The starting design was a 79-residue helical minibinder that lay with its third helix across a bacterial PIN domain-containing protein.

Target sequence: MNGLLLDTHTFLWSLIADEKLSEKAKVLISNPEIPVYVSSVTFWEISLKSALGKLTLSPHTPEDLPAIAEHTMGFLTLPLEVEEAARFYHLPILHKDPFDRMLIWQAISRRLTLVTKDCQFSAYTQYGLSMIW

Starting binder: QLTVEEARAALARTSDPRLRQALRRFIHAYETYMQKLRDLKAAGTDKGSERYQHARFSLIVHYYGVKWQRRKAEVLLAR

The predicted pose of the binder on its target:
């Protein structure tokens, strides 16, 4: 395991509502030996949903979030690499949300454990997804 | 629960680079949170204004930032 990858909901909850995180997730995210990543895909999802009016955190928050993740929360930001993106077609389409599928793909290809409450992602464990909650 | 005063004292006593970094990050997070509290007070009483809402959001995320940095420092202190 090379660290944790937060799904979008887990990231948002860590910022403003950590009582929604499981105790197991909180213990792992708090472990200084374990790097915790937030993907560029998550920031893209938040920015898109804010522009569509589907997500409201407060004025002017999407562009501030990478700095908050790194400097306030101590998370690492994770870019989507060109080769990684180009290989995404190997991931079977078992889930309709493309942001979720890309996060799952990054977790598999980077050998990260995805921190997610969504039990439906377990369909991807047969393809190498490690997940925890 | 680790206080800033305890963190400063521990920082003076330890040479462990990882513990020192975690203690410094916690102290900095706390100081930043206190600045955000002052910023919210300075944003005035119009709770509907963008200035107030931005300051409120900033305060909330830095509140949780202090919690995360404190937890990390506490884990290292317990080792």
């Amino acid at each position: 395991m090379n660290g944790l990858l937060l799904d979008t909901h887990t990231f948002l909850w860590s910022l403003i509502a950590d009582e929604k995180l499981s105790e197991k997730a909180k213990v792992l995210i708090s472990n200084p030996e374990i790097p915790v990543y937030v993907s560029s895909v998550t920031f893209w999802e938040i920015s898109l949903k804010s522009a569509l009016g589907k997500l409201t955190l407060s004025p002017h928050t999407p562009e501030d979030l990478p700095a908050i993740a790194e400097h306030t929360m101590g998370f690492l930001t994770l870019p989507l690499e060109v080769e990684e993106a180009a290989r995404f077609y190997h991931l079977p389409i078992l889930h309709k949300d493309p942001f979720d599928r890309m996060l799952i793909w990054q977790a598999i290809s980077r050998r990260l454990t995805l921190v997610t409450k969504d039990c439906q992602f377990s369909a991807y464990t047969q393809y190498g997804l490690s997940m925890i909650w | 629960q680790l206080t800033v005063e305890e963190a400063r004292a521990a920082l003076a006593r330890t040479s462990d680079p990882r513990l020192r970094q975690a203690l410094r990050r916690f102290i900095h997070a706390y100081e930043t949170y206190m600045q955000k509290l002052r910023d919210l007070k300075a944003a005035g009483t119009d709770k509907g204004s963008e200035r107030y809402q931005h300051a409120r959001f900033s305060l909330i995320v830095h509140y949780y930032g202090v919690k995360w940095q404190r937890r990390k420092a506490e884990v290292l202190l317990a080792r």

At one end of that helix, binder E50, Q53, H54 and F57 met the target's L57–H60 loop. In the middle, binder I60, Y64, K67 and W68 faced the target's S14–D18 stretch, while H62 and Q69 reached target T72. Toward the C-terminus, binder K72, V75, L76 and R79 covered target S30, P32 and E33, joined by R18 from the binder's second helix.

All structures here were generated computationally, and the binding effects were predicted from them, not measured. Each design was built on the parent sequence, meaning the best one up to that point.

## Design 1: S58E

S58E was predicted to weaken binding and was dropped. Binder S58 had no consistent partner, whereas the glutamate sat near target D64, so repulsion between the acids was a plausible cost in this setting. Binder R18 and K72 also lost their hydrogen bonds to the backbone of target P32 and G74, respectively.

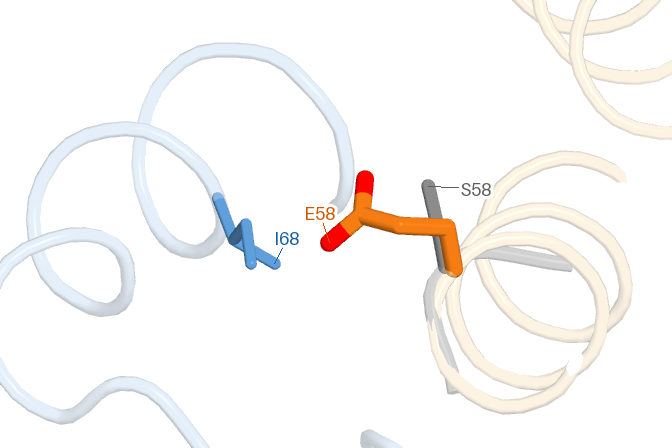
S58E is shown near target I68, with the old side chain in gray, the new one in orange and the target in blue. These views use one predicted model apiece and draw its polar contacts as dashes; the discussion ignores those that don't recur across predictions.

## Design 2: F57I, Y64E, W68S

Combining F57I, Y64E and W68S gave a far poorer predicted binder, which was discarded. In the parent, F57 lay against target L57 and S58, Y64 covered target L15–D18, and W68 nestled among target S14, L21, K26 and I29. Without these aromatics the binder could not be placed reliably, though their individual contributions were not separated.

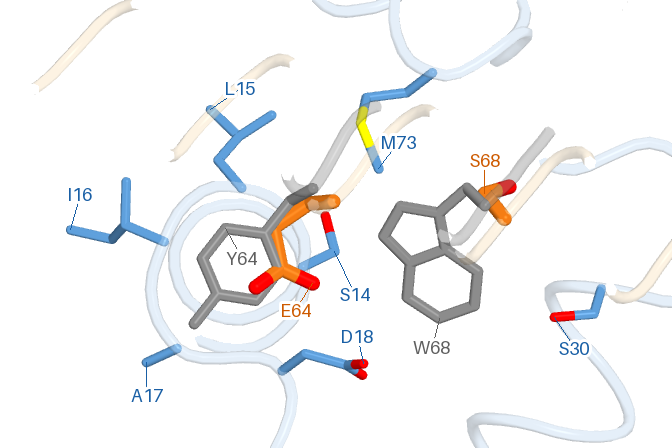
Y64E and W68S are shown with target S14–D18, S30 and M73.

## Design 3: H54Y, F57Q, W68E

With H54Y, F57Q and W68E, predicted binding was much weaker, so the parent stayed. The swaps altered the partners of target H60, L57 and S58 and put an acid where the indole had met target L21 and I29. No trustworthy arrangement emerged from which to read new contacts.

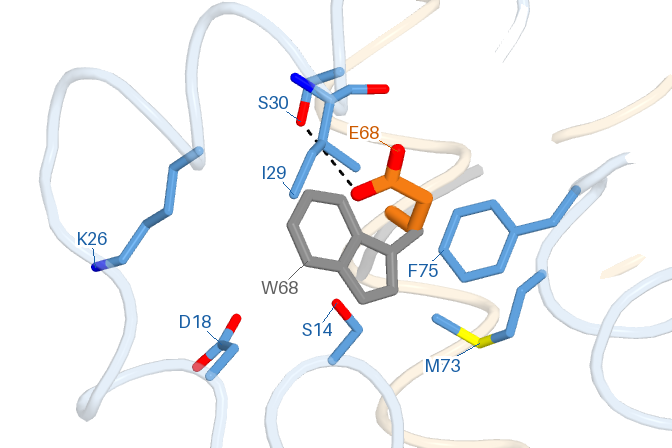
W68E is shown among target S14, K26, I29 and M73.

## Design 4: Q69N

Q69N was expected to hurt binding and was not kept. The shorter amide still hydrogen-bonded to the backbone of target T72. Nearby, binder K72 lost its bond to the backbone of target G74, while K67 and W68 gained contact, a mixed picture that did not clearly explain the result.

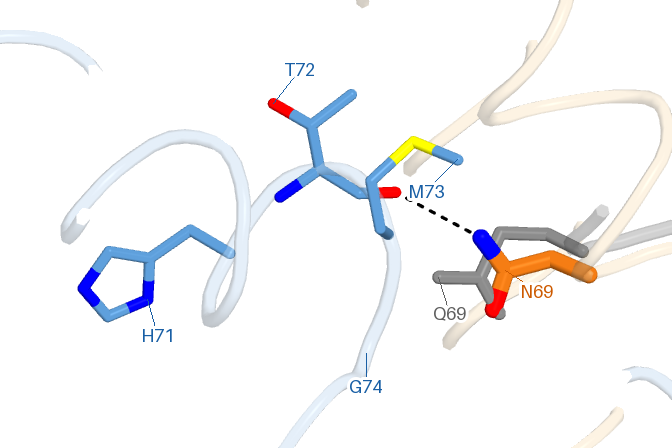
Q69N is shown beside target H71–G74.

## Design 5: F57M, K67R, L76Y

The design carrying F57M, K67R and L76Y was predicted to bind far more weakly and was set aside. R67 preserved the salt bridge to target D18, and Y76 stayed on target P32. The clearest change was at binder position 57, which shifted from target L57 and S58 to P59 and H60, as binder Q53 lost P59. That rearrangement may have contributed, but it was not isolated.

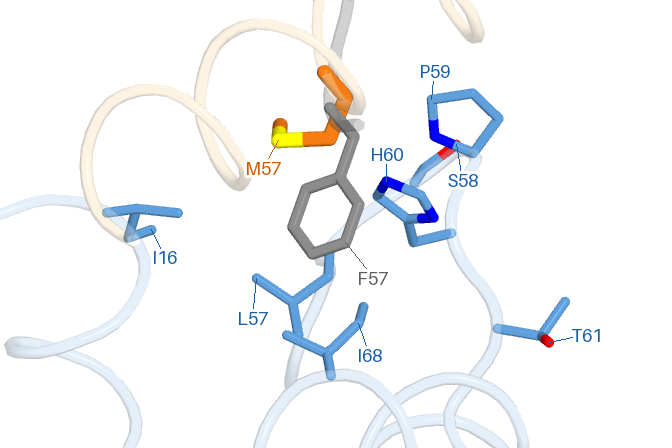
F57M is shown with target I16, L57–T61 and I68.

## Design 6: W68D

W68D alone was predicted to weaken binding greatly, and the tryptophan stayed. Its indole had hydrogen-bonded to the backbone of target S14 while resting against L21, K26 and I29. Aspartate offers neither that donor nor the broad nonpolar face, which probably explained why no dependable complex was obtained.

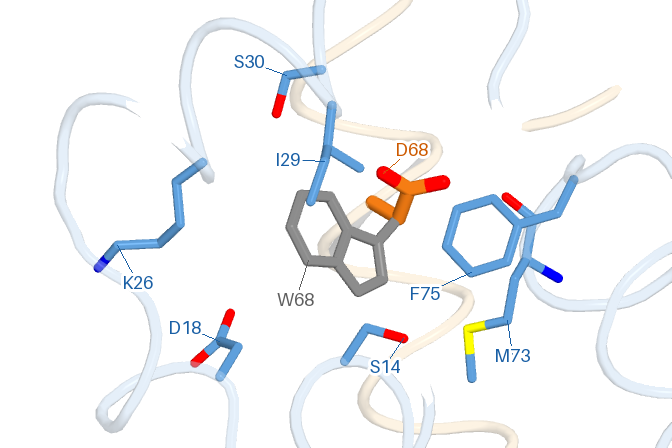
W68D is laid onto the parent's pose, with target S14, K26, I29 and M73 around it.

## Design 7: F57Q

Predicted binding was much weaker with F57Q, which was rejected. Glutamine touched target S58 and P59 but gave up L57. Binder Q53 also left target P59, and binder R18 and H62 lost their hydrogen bonds to the target. The ring seemed to help seat this end of the helix in the starting design.

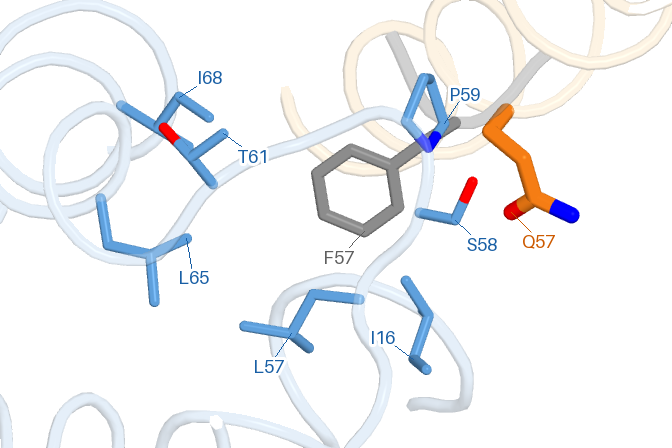
F57Q is shown near target L57, S58, P59 and I68.

## Design 8: I60F

I60F produced a far poorer predicted binder and went no further. Binder I60 had rested against target I16, and the phenylalanine version had no reliable placement. Both side chains are hydrophobic, so the ring's size or shape was the likelier problem.

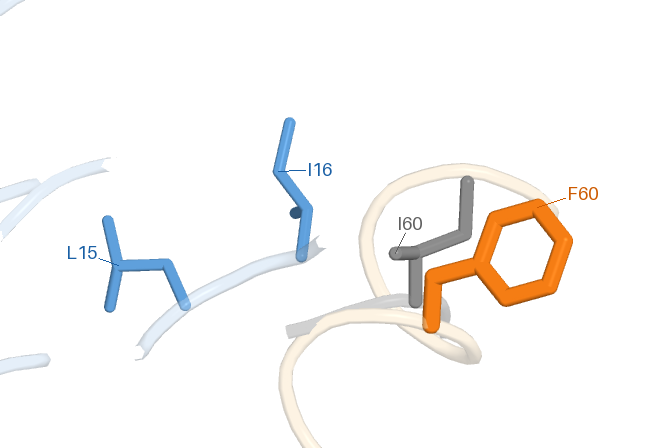
I60F is shown opposite target L15 and I16.

## Design 9: E50M, Q53Y, W68D

Together, E50M, Q53Y and W68D were expected to hurt binding severely, leaving the parent unchanged. E50 and Q53 had both touched target P59, but the new complex was too uncertain to interpret. W68D had done similar damage alone, and the added swaps did not rescue it.

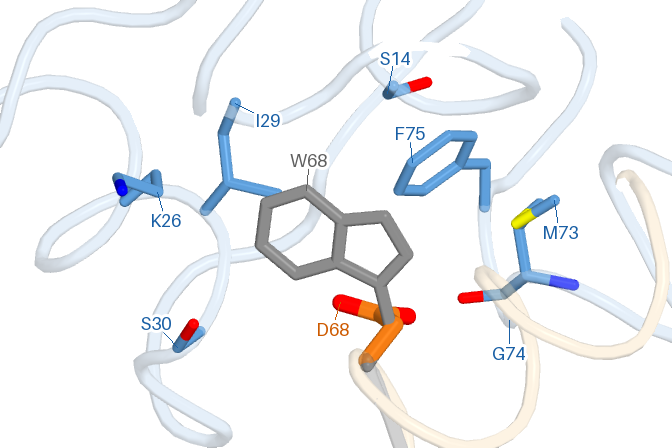
W68D is overlaid on the parent's pose near target S14, K26, I29 and M73–F75.

## Design 10: E50A, F57R, R79K

E50A with F57R and R79K was predicted to bind more weakly and was dropped. A50 no longer held target P59, and R57 traded contact with target L57 for P59 and a hydrogen bond to the S58 backbone. K79 retained the salt bridge to target E33. Binder Q53, V61 and H62 also lost interactions, suggesting a looser fit along this stretch.

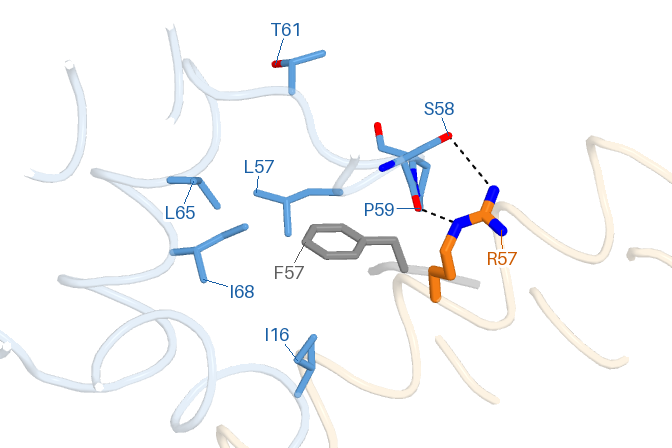
F57R is shown alongside target L57–P59, T61 and L65.

## Design 11: V75L

V75L made a poorer predicted binder, so valine remained. Either side chain reached target P32, but with leucine, binder R18 lost its bond to the P32 backbone and binder R71 lost its salt bridge to target D18. The extra bulk may have nudged the helix.

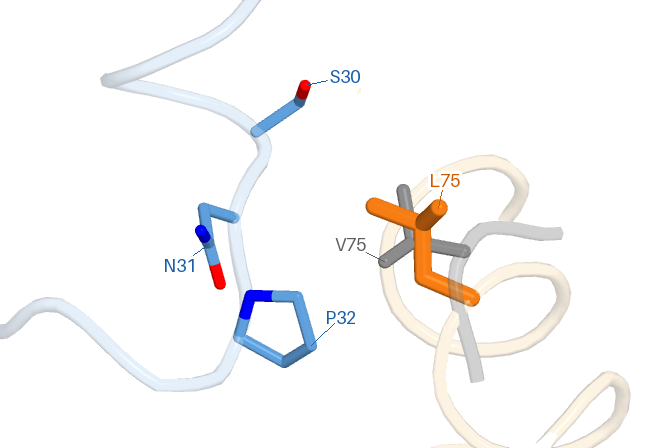
V75L is shown next to target S30, N31 and P32.

## Design 12: F57T

F57T was predicted to weaken binding sharply and was discarded. Threonine hydrogen-bonded to the backbone of target S58 and touched P59 and H60. Like methionine, glutamine and arginine before it, however, it missed target L57, and binder Q53 again lost P59. The polar bond apparently could not replace the ring's fit in this parent.

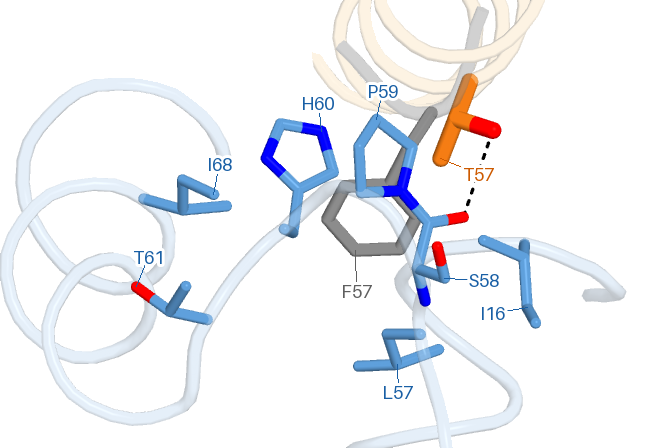
F57T is shown against target L57–T61.

## Design 13: H54F, S58E, Y64Q

The combination of H54F, S58E and Y64Q was predicted to bind more tightly and became the parent sequence. F54 covered target P59 as well as H60, the histidine's former partner. Q64 gave up tyrosine's contact with target A17 and its bond to the I16 backbone, but kept touching L15, I16 and D18 and added M73.

E58, unfavorable alone, now lay against target H60 and hydrogen-bonded to it, so its effect may have depended on its neighbors. No single swap could be credited with the gain.

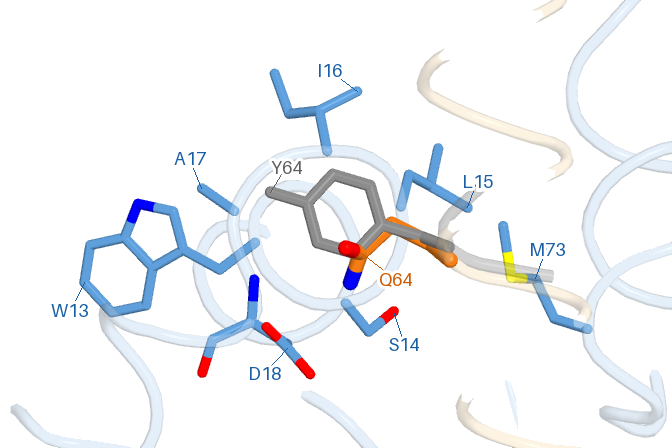
Y64Q is shown with target W13–D18 and M73.

## Design 14: Q64V

On the new parent, Q64V left predicted binding much weaker, and glutamine was retained. Valine still touched target L15 and D18 but lost I16 and M73. A short, branched side chain probably lacked the reach to span this site.

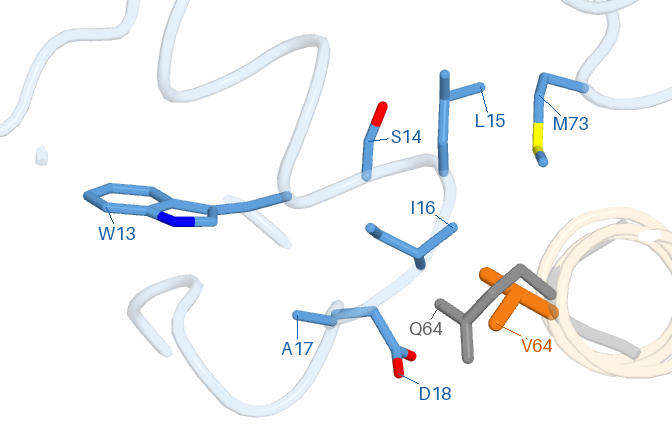
Q64V is shown facing target L15, I16, D18 and M73.

## Design 15: F57G, Q69R, L76A

After F57G, Q69R and L76A, predicted binding was essentially unchanged, and the parent was kept. G57 only grazed the target loop where F57 had met H60, and A76 had little hold on target P32. R69 moved its backbone hydrogen bond from target T72 to H71.

Every earlier design lacking F57 had suffered. Perhaps F54 now covered the loop well enough, or R69 offset a loss.

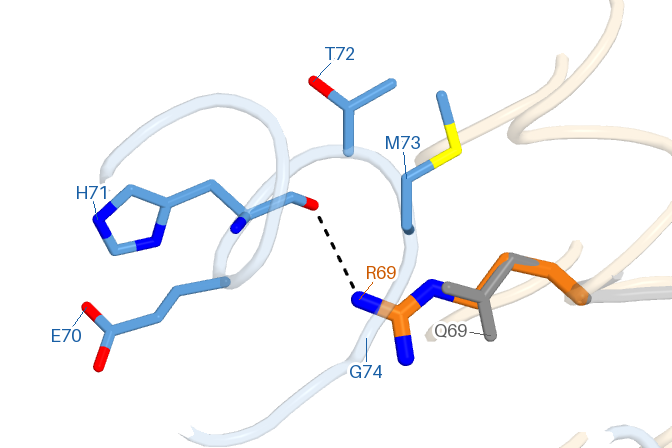
Q69R is shown beside target E70–G74.

## Design 16: K72R

K72R was predicted to strengthen binding and was carried forward. In this parent, lysine touched only target S30. Arginine kept that contact, added P32 and hydrogen-bonded to the backbone of target I29 and M73. Its broad guanidinium group can donate in several directions, which likely suited these backbone carbonyls.

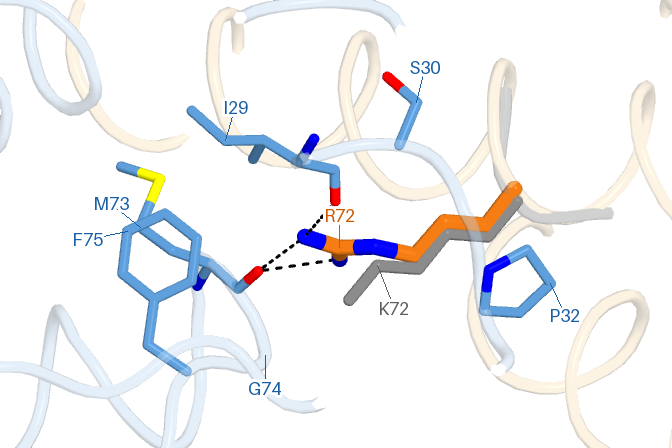
K72R is shown among target I29, S30, P32 and M73–F75.

## Design 17: Q53G

Q53G was expected to hurt binding and was not adopted. Glutamine had leaned on target P59, which glycine scarcely reached. The cost could have come from that lost contact or from glycine's tendency to destabilize helices.

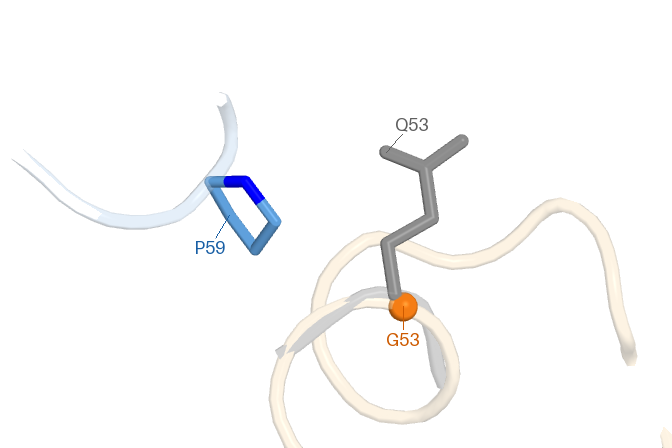
Q53G is shown near target P59.

## Design 18: V66S

V66S gave a better predicted binder and entered the parent sequence. Neither side chain made lasting contact with the target, and elsewhere binder Q53 and W68 lost touch with target P59 and M73, respectively. The contacts did not explain this gain.

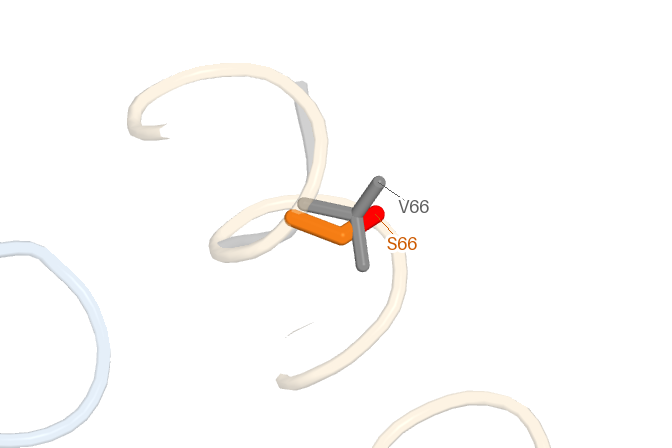
V66S is shown with no target residue close enough to draw.

## Design 19: I60M, H62V, K67R

Predicted binding was far weaker with I60M, H62V and K67R, and none was kept. M60 still met target I16, and R67 still paired with target D18. V62 hardly reached target T72, where histidine had rested, and binder E58 lost its hydrogen bond to target H60. Those losses were plausible causes, but the swaps were not tested separately.

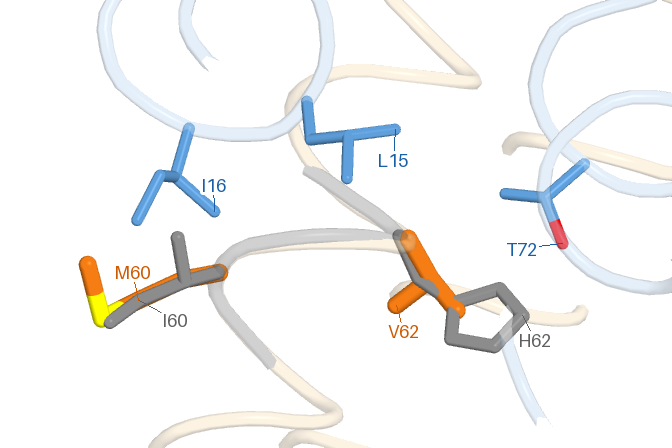
I60M and H62V are shown with target L15, I16 and T72.

## What the predictions favored

The best sequence was design 18, a far better predicted binder than the start, carrying H54F, S58E, Y64Q, V66S and K72R.

Final binder: QLTVEEARAALARTSDPRLRQALRRFIHAYETYMQKLRDLKAAGTDKGSERYQFARFELIVHYQGSKWQRRRAEVLLAR

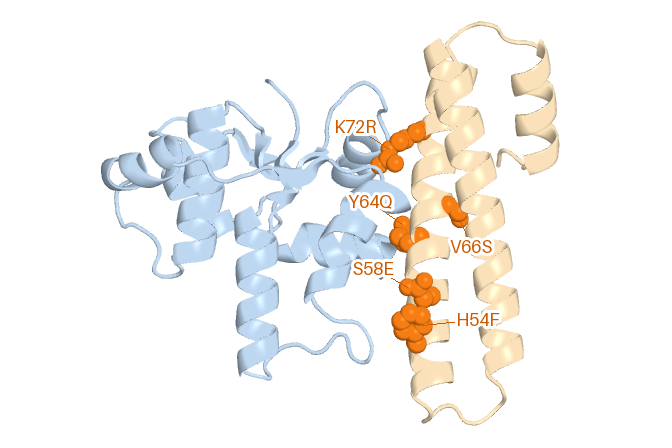
The final complex is shown with the target in pale blue, the binder in pale orange and the changed side chains as orange spheres.

The predictions favored a helix anchored by W68, whose indole bonded to the backbone of target S14 and lay among L21, K26 and I29. Nearby, they preferred isoleucine to phenylalanine at binder position 60, against target I16. Position 64 appeared to need reach: the final glutamine spanned target L15 and M73 and hydrogen-bonded to D18, which also paired with binder K67 and R71.

At the target's P59–H60 loop, the favored arrangement was aromatic F54 and F57 with E58 as a hydrogen-bond partner, although F54 and E58 were only favored as a set with Q64. Further along, binder H62 rested on target T72, and arginine at binder position 72 reached the target backbone. Binder V75 and L76 covered target P32, and R79 paired with target E33. Serine was preferred to valine at binder position 66, for no evident interface reason.

The predictions argued most strongly against an acid at binder position 68, phenylalanine at 60, valine at 64 and, in the starting background, polar replacements for F57. They also disfavored glycine at 53, asparagine at 69, leucine at 75 and glutamate at 58 on its own.